# Reshaping an antibody against a phage protein

The target is a small phage protein. The site of interest is a patch of helices and the loops beside them, and the binder is an antibody Fv with a heavy chain (HC) and a light chain (LC).

Target sequence: MKRNRLSEVEKAVLATLKKGCANATTGGEIATITGYAPRLISSAISNLVIRHGVPIIGARVGIRNGYYIAETREELLEGLVSLKNQVKNEQKRLDVLMSIEDVTAYEKTLERG

Starting design: VH: QVQLQQSDAELVKPGASVKISCKASGYDITDHWLHWAKQKPEQGLEWIGYIDPDEGKSKYNEKFKGKATLTADKSSSTAYMQLNSLTSEDSAVYFCKRAIGAHWGQGTTLTVSS VL: DIQMTQSPASLSVSVGETVTITCRASENKIYLLAWYQQKQGKSPQLLVYAANRLHDGVPSRFSGSGSGTQYSLKINSLQSEDFGSYYCQHLSSDDATFGGGTRLEIK

In silico complex, binder last:
């Protein structure tokens, strides 16, 4: 078994997260609590997921985004629906943009009225 | 290495204002918010407030609203606390610190005396 | 604002004893809880953050515990260099208040 060492920023950010989607902590709250710049927080959350396998889910909390830790695989999969749709939509957008050969063609197809 | 260097001790008269500085070195001041605390002689620590040196956002303990004003100048890597309408109750040591307090300034002693 | 009630206010103990200092929060809104040691005339030094995480370089005889509204700092087998003042501080989305402090004196 290999121990993964967390950075000081990763340790502090992780400590601000709670379990369950009802207990999401917003990015603004994490910044206020830890005193870290938003870019450091974003990087820490990414590393906690990608490098350390922490099941952190992004959720909308009212008009703001927040983060929570999934407690079960079912909760994790439910929380991933939004991320999966986002990735799917970005892929669709990329596919359309990659298929454009004449960047002015849209000007002829946009009809008046 | 991270260092918070505060300005020298001040002796001021009642009714005056003072501006205490906290110069950050060894890191980008915009990466970490700064907090300020007050400590009267032989007494405990009181939280004054914090500032985000990047955007200038600040928040204050209600007790210090109107007394303290927190600012920062990221081009000089320096945070400031201004204290207004000084009285003998403002005589204390004042510290700047990072939010998770692994790094504190050395303290600035303020003496308000007629 | 969240008030932190720290106890005891002072304590007189001998080297080798075990000490427990407590902080109680007025509300269950604490995200991070730190413990500091302060020697007379010096800046506070971090002992514990996030309730139970020991800061690098702090001796293992120090430990923190607690959650919700109840937190403790324990010092096992007290050493002569451990005398001084101790403070808790919470960090929340609302504020970052300190406990009233504990002066630890040699008996």
């Amino acid at each position: 078994m290999k121990r993964n060492r967390l950075s000081e920023v990763e340790k502090a950010v992780l400590a601000t997260l709670k379990k369950g989607c009802a207990n999401a902590t917003t990015g603004g709250e994490i910044a206020t609590i830890t005193g870290y710049a938003p870019r450091l927080i974003s990087s820490a959350i990414s590393n906690l997921v990608i490098r350390h396998g922490v099941p952190i889910i992004g959720a909308r909390v009212g008009i703001r985004n927040g983060y929570y830790i999934a407690e079960t695989r079912e909760e994790l999969l439910e929380g991933l629906v939004s991320l999966k749709n986002q990735v799917k939509n970005e892929q669709k957008r990329l596919d359309v943009l990659m298929s454009i050969e004449d960047v002015t063609a849209y000007e002829k197809t946009l009809e008046r009225g | 290495q991270v260092q918070l260097q505060q300005s020298d001790a001040e002796l001021v008269k009642p009714g005056a204002s003072v501006k205490i500085s906290c110069k950050a070195s060894g890191y980008d001041i915009t990466d970490h918010w700064l907090h300020w605390a007050k400590q009267k002689p032989e007494q405990g620590l009181e939280w004054i407030g914090y500032i985000d040196p990047d955007e200038g956002k600040s928040k204050y303990n209600e007790k210090f609203k109107g007394k303290a004003t927190l600012t920062a100048d990221k081009s000089s890597s320096t945070a400031y606390m201004q204290l207004n309408s000084l009285t003998s109750e403002d005589s204390a040591v004042y510290f700047c610190k990072r939010a998770i307090g692994a790094h504190w300034g050395q303290g600035t002693t303020l003496t308000v005396s007629s | 604002d969240i008030q932190m009630t720290q106890s005891p206010a002072s304590l007189s103990v001998s080297v080798g004893e075990t000490v427990t200092i407590t902080c109680r929060a007025s509300e269950n809104k604490i995200y991070l809880l730190a413990w500091y040691q302060q020697k007379q005339g010096k800046s506070p030094q971090l002992l514990v953050y996030a309730a139970n995480r020991l800061h690098d370089g702090v001796p293992s005889r120090f430990s923190g515990s607690g959650s919700g509204t109840q937190y403790s700092l324990k010092i096992n087998s007290l050493q002569s260099e451990d005398f001084g003042s101790y403070y808790c501080q919470h960090l929340s989305s609302d504020d970052a208040t300190f406990g009233g402090g504990t002066r630890l004196e040699i008996k």

Numbering runs sequentially along each chain, without an antibody scheme. The site spans a helical stretch from E8 to T16, a second from E29 to T34, and a loop, G35 to A37, leading into R39 and L40. Each round is compared with the current lead, initially the starting design. All structures and effects here come from computation, and none from experiment.

## Round 1: D to R at HC position 31, H to N at HC position 32

These CDR-H1 substitutions are predicted to impair binding severely and are dropped. In the lead, HC D31 forms a salt bridge with target R39, and HC H32 rests against target Y36. The variant cannot be placed reliably, but an arginine facing R39 would plausibly turn attraction into repulsion.

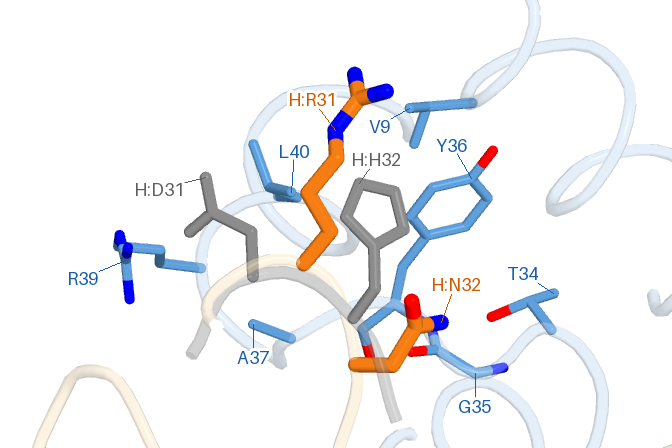
D to R at HC position 31 and H to N at 32 near target Y36, A37 and R39, with old side chains gray, new ones orange and target residues blue. The close-ups each come from a single predicted structure, whose polar contacts are dashed; a bond that most other predictions lack is treated as absent in the text.

## Round 2: D to Y at LC position 56, L to T at LC position 91

This variant is predicted to bind worse, so the lead stands. In CDR-L2, LC Y56 removes a negative charge near target E8 but finds no lasting contact. In CDR-L3, LC T91 still meets target I33, though a small polar side chain may cover it less well than leucine. A new contact between HC I100 and target T34 is not enough to compensate.

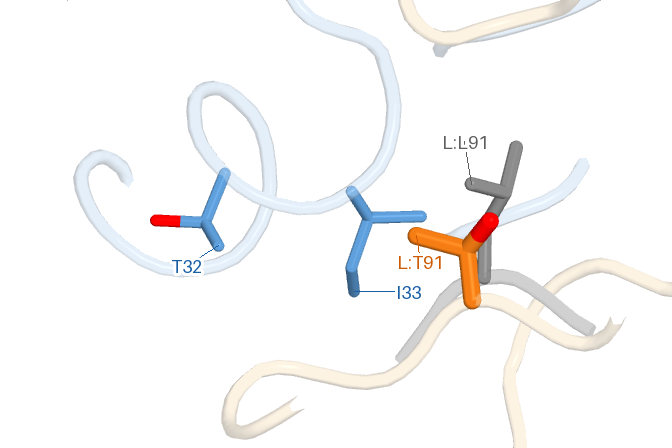
L to T at LC position 91, with target T32 and I33.

## Round 3: I to L at HC position 100, L to H at LC position 91

Predicted binding is stronger, and the pair becomes the current lead. In CDR-H3, HC I100 only grazes the target, whereas leucine, branching farther from the backbone, settles against T34 and Y36. LC H91 keeps the contact with target I33 and adds a hydrogen bond to its backbone, which leucine's side chain cannot make. Either change could supply the gain.

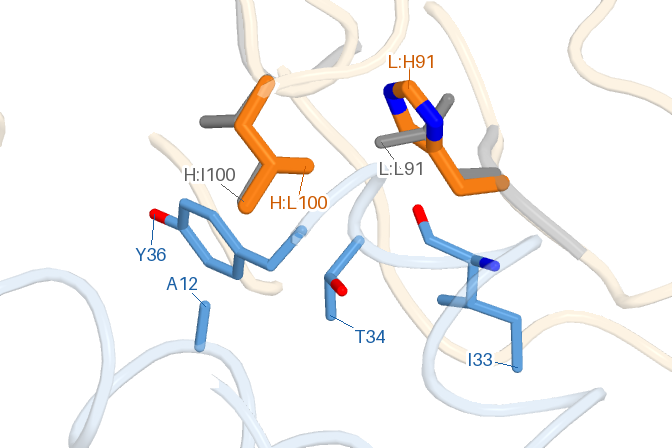
I to L at HC position 100 and L to H at LC position 91, with target I33, T34 and Y36.

## Round 4: Y to F at HC position 50, L to N at LC position 32

The pair is predicted to be strongly deleterious and is discarded. No dependable binding geometry emerges. In the lead, HC Y50 of CDR-H2 lies against target T32, and LC L32 of CDR-L1 covers target A15, T16 and I33. Asparagine seems ill suited to that largely nonpolar patch, although the lost tyrosine hydroxyl may also matter.

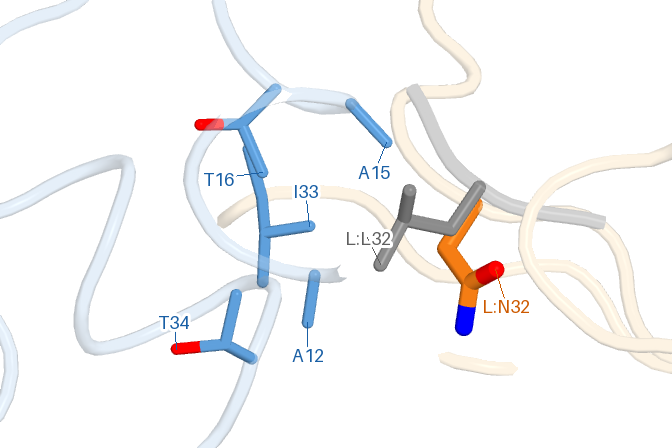
L to N at LC position 32, laid onto the earlier design's pose, with target A15, T16 and I33.

## Round 5: H to R at LC position 55, S to V at LC position 93

These substitutions are predicted to improve binding, and both carry forward. In CDR-L3, LC V93 keeps serine's contact with target E29 and also reaches I33, a natural partner for its methyl groups. Neither residue at LC position 55, in CDR-L2, holds a steady contact at this stage, and LC Y31 loses touch with target T25. Valine offers the more visible explanation, but it is not tested alone.

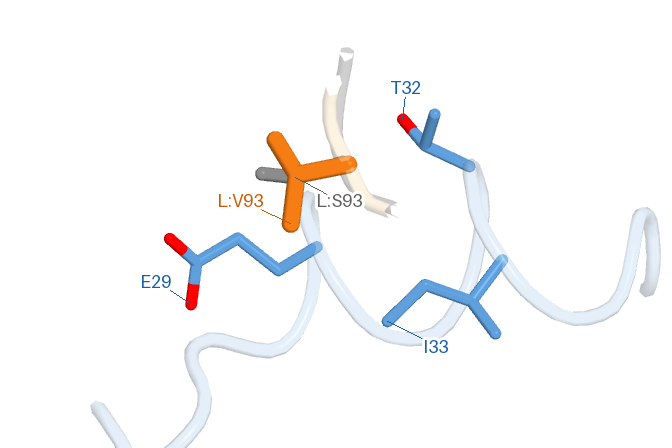
S to V at LC position 93, with target E29 and I33.

## Round 6: L to R at HC position 100, S to Y at LC position 92

Predicted binding is much weaker, and the lead is unchanged. The modelled complex is too uncertain to read. Arginine would bring a charge to where HC L100 meets target T34 and Y36, while tyrosine may crowd the spot where LC S92, in CDR-L3, skims target T32 and I33.

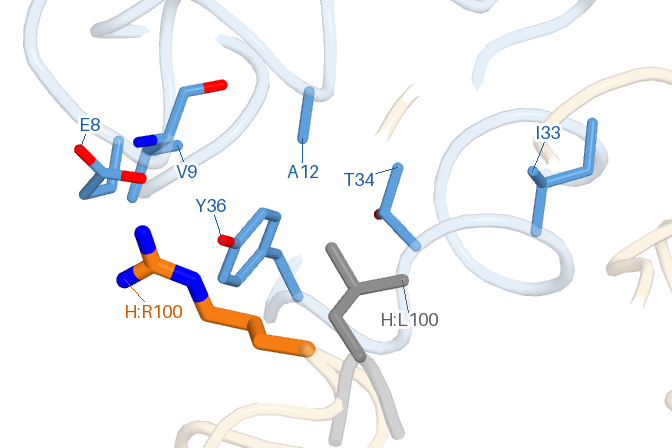
L to R at HC position 100, laid onto the earlier design's pose, with target T34 and Y36.

## Round 7: T to F at HC position 30, A to I at HC position 99

This design is predicted to bind far worse and is set aside. In the lead, HC T30 of CDR-H1 brushes target A37, and HC A99 of CDR-H3 brushes T34 and G35. The variant has no trustworthy placement, perhaps because these light contacts leave little room for larger side chains.

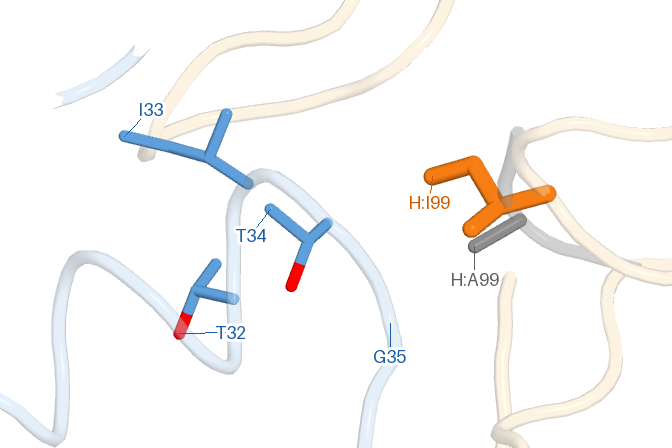
A to I at HC position 99, with target T34 and G35.

## Round 8: Y to L at HC position 50, V to F at LC position 93

Together these are predicted to impair binding greatly, and neither is kept. LC F93 adds target T25 to its contacts with E29 and I33. However, HC L50 hardly reaches target T32, which HC K59 now touches, and LC L32 loses target A15 and T16. The new contacts appear to come at the expense of the existing fit.

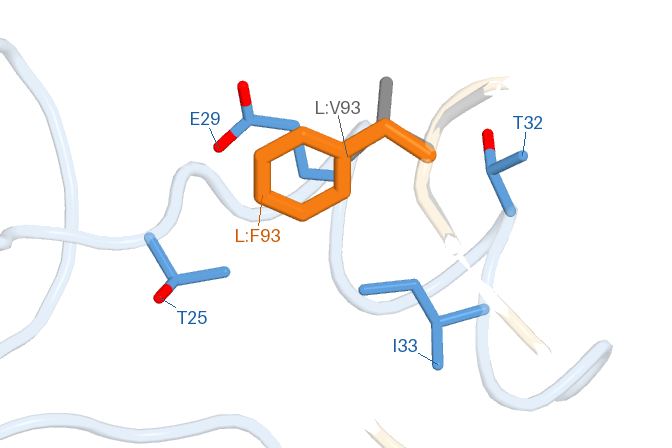
V to F at LC position 93, with target T25, E29 and I33.

## Round 9: W to L at HC position 33, S to W at LC position 92

The outcome is predicted to be highly deleterious, so the lead stays. HC W33, in CDR-H1, normally spreads over target A31, T32 and G35 and makes a backbone hydrogen bond with G35. The variant's placement is unreliable. Leucine may be too small to replace the broad ring, and tryptophan may overfill LC position 92.

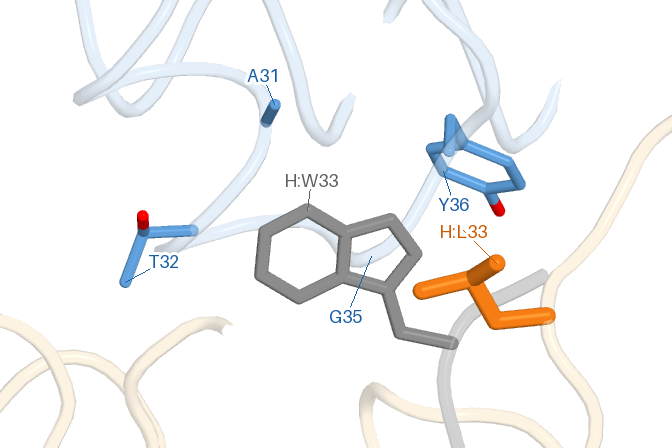
W to L at HC position 33, with target A31, T32 and G35.

## Round 10: L to F at HC position 100, Y to R at LC position 49

This pair is predicted to bind much worse and is dropped. HC F100 touches target A12 and T34, with a backbone hydrogen bond to Y36. The framework residue LC Y49 hydrogen-bonds to target E8 and K11, whereas arginine forms a salt bridge with E8 and loses K11. These reasonable-looking contacts do not explain so large a decline.

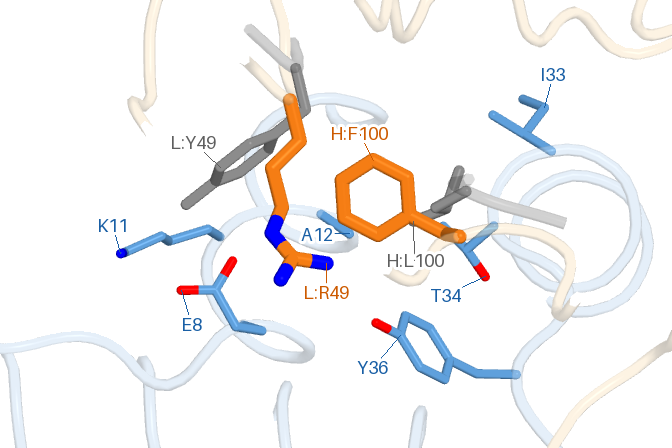
L to F at HC position 100 and Y to R at LC position 49, with target E8, K11, A12, T34 and Y36.

## Round 11: Y to L at LC position 31, Y to F at LC position 49

The substitutions are predicted to be neutral, leaving the lead in place. In CDR-L1, LC L31 gives up tyrosine's contacts with target T16, K18 and I33, but LC I30 picks up K18 and LC L32 gains A12, possibly compensating. LC F49 lies against target E8 and K11 without hydrogen bonds, suggesting that the hydroxyl is dispensable.

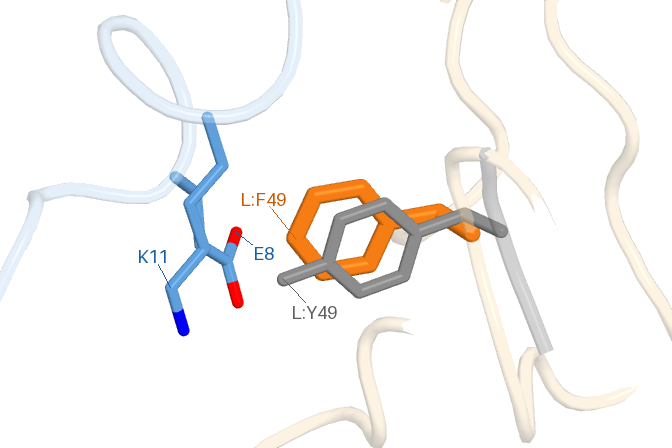
Y to F at LC position 49, with target E8 and K11.

## Round 12: Y to Q at LC position 49, V to N at LC position 93

Predicted binding is about the same, and the lead is retained. LC Q49 makes no persistent contact with the target, and LC N93 keeps E29 but loses I33. Both positions seem to tolerate a polar residue, which cautions against crediting valine alone for round 5.

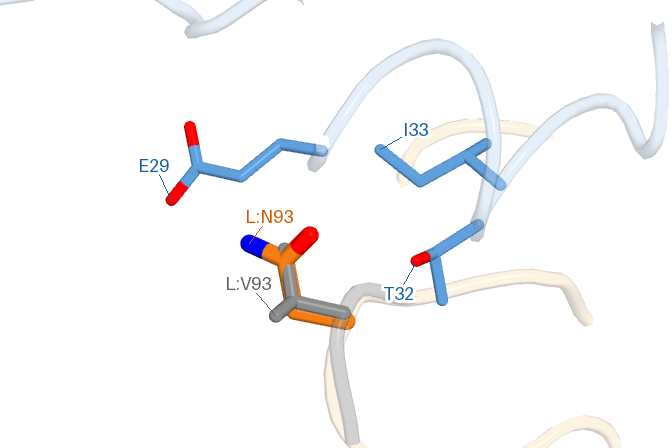
V to N at LC position 93, with target E29 and I33.

## Round 13: H to L at HC position 32, Y to L at LC position 49

Here the design is predicted to bind worse and is not adopted. HC L32 still contacts target Y36, while LC L49 loses K11 and scarcely meets E8. Since glutamine shed those contacts with little apparent cost, suspicion falls partly on HC position 32, where a ring may suit Y36 better.

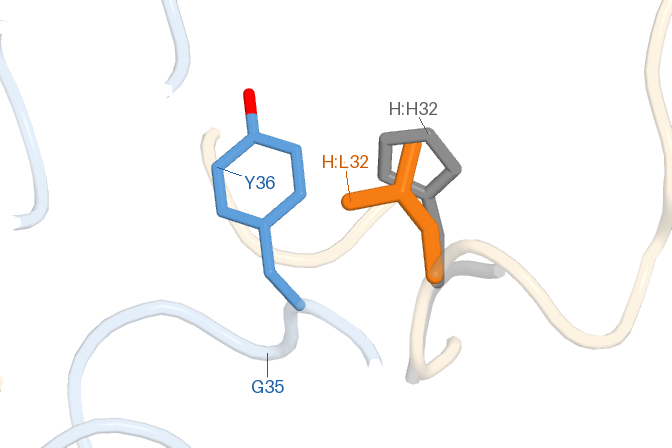
H to L at HC position 32, with target G35 and Y36.

## Round 14: D to T at HC position 28, R to K at LC position 53

Predicted binding is essentially unchanged, as is the lead. HC D28, in CDR-H1, only grazes target R39, and LC R53, in CDR-L2, lies along target K11. Neither replacement keeps a steady contact, so both interactions look peripheral.

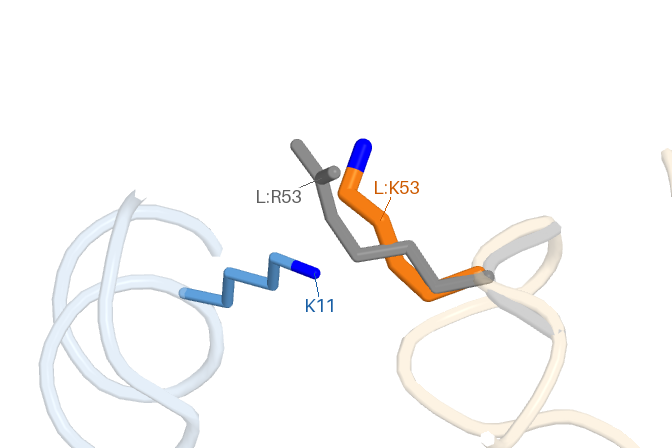
R to K at LC position 53, with target K11.

## Round 15: H to Y at HC position 32, A to E at HC position 102

The pair is predicted to be beneficial and becomes the current lead. HC Y32 keeps target Y36 and extends to L40, while HC E102, in CDR-H3, just skims target E8. Elsewhere, HC A99 closes against target G35 and Y36, LC Y49 settles against E8, and HC L100 releases Y36. The larger ring plausibly improves the fit around this loop, though its effect cannot be separated from glutamate's.

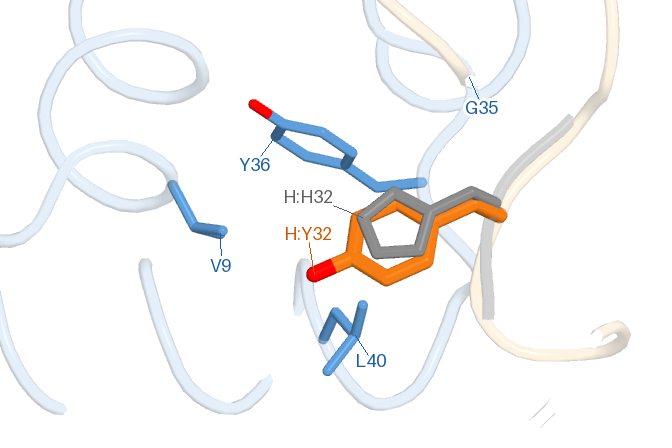
H to Y at HC position 32, with target Y36 and L40.

## Round 16: W to F at HC position 33, Y to R at HC position 50

These changes are predicted to impair binding sharply and are discarded. HC F33 preserves tryptophan's contacts, including the backbone hydrogen bond to target G35. HC R50, however, makes only a glancing contact with target T32. A flexible, charged side chain may be a poor substitute for a ring against that threonine.

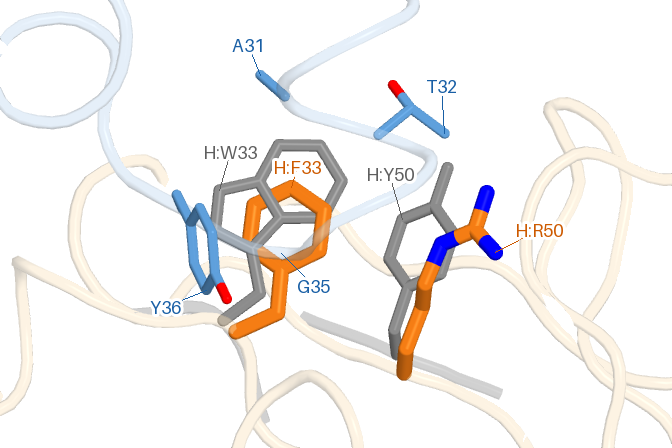
W to F at HC position 33 and Y to R at 50, with target A31, T32 and G35.

## Round 17: W to F at HC position 33, L to F at LC position 32

Predicted binding is weaker, so the lead holds. This time HC F33 loses target T32. LC F32 gains target A12 but loses T34, while LC Y31 slips off T16, hinting that the larger side chain disturbs its neighbor. The milder decline with the same HC F33 suggests that HC R50 contributes to the loss in round 16.

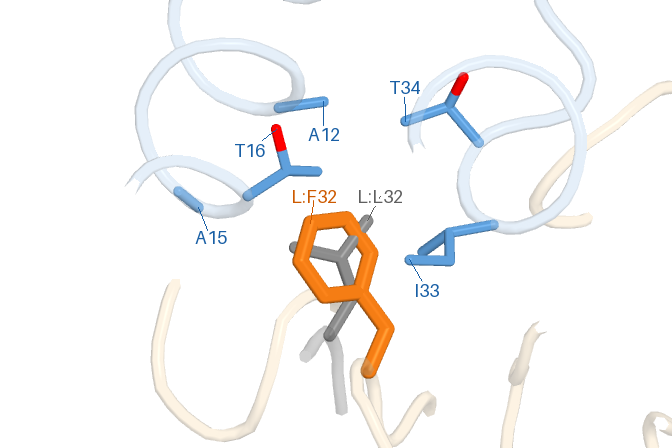
L to F at LC position 32, with target A12, A15, T16, I33 and T34.

## Round 18: D to I at HC position 31, L to N at HC position 100

This variant is predicted to bind far worse and is not kept. HC I31 retains the backbone hydrogen bond to target A37 and touches L40, but cannot form the salt bridge with R39. HC N100 trades target T34 for Y36. HC A99 loses Y36, LC L32 shifts from A15 and T16 to A12, and HC E102 comes near the like-charged E8. The lost charge pair and the rearrangement may both contribute.

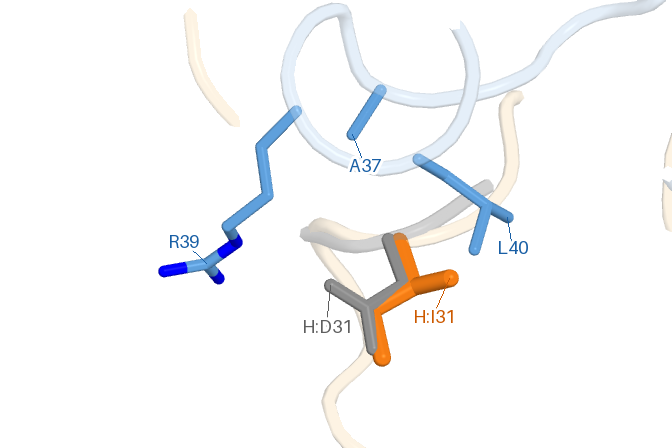
D to I at HC position 31, with target A37, R39 and L40.

## The final design

The best design is the lead from round 15, predicted to bind far better than the start, with a confidently modelled interface. It carries HC Y32, L100 and E102, and LC R55, H91 and V93. In this model, LC R55 forms a salt bridge with target E8, while LC H91 contacts I33 without its earlier hydrogen bond.

Final sequence: VH: QVQLQQSDAELVKPGASVKISCKASGYDITDYWLHWAKQKPEQGLEWIGYIDPDEGKSKYNEKFKGKATLTADKSSSTAYMQLNSLTSEDSAVYFCKRALGEHWGQGTTLTVSS VL: DIQMTQSPASLSVSVGETVTITCRASENKIYLLAWYQQKQGKSPQLLVYAANRLRDGVPSRFSGSGSGTQYSLKINSLQSEDFGSYYCQHHSVDDATFGGGTRLEIK

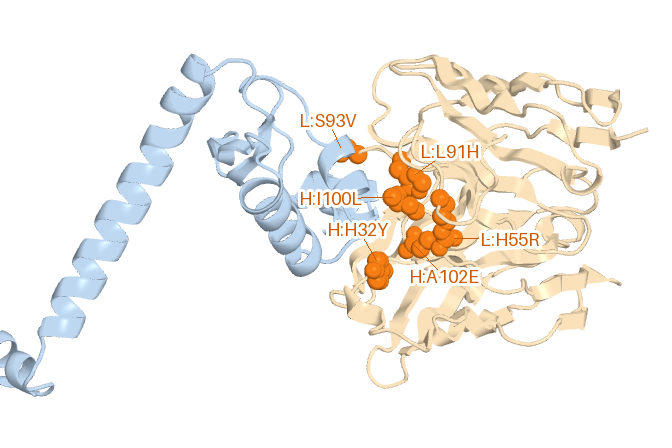
The final complex, with the target pale blue, the binder pale orange and side chains that differ from the start as orange spheres.

## What this target wants from a binder

Because substitutions come in pairs, each preference is an inference. Around target A31 to L40, the predictions favor an acidic HC D31 facing R39, and aromatic rings at HC Y32, W33 and Y50. Small HC A99 and medium-sized, nonpolar HC L100 complete the fit along T34 to Y36.

Target I33 is the hub for the light chain. The predictions favor leucine at LC position 32, histidine at 91 and a compact residue such as valine at 93, with serine left at 92. At the edge, LC R55 complements target E8, while LC positions 31, 49 and 53 and HC position 28 accept some replacements.

The predictions argue against removing the acid opposite R39, replacing HC W33 or Y50, putting polar or bulky residues at HC position 100 or LC position 32, and enlarging HC A99 or LC S92.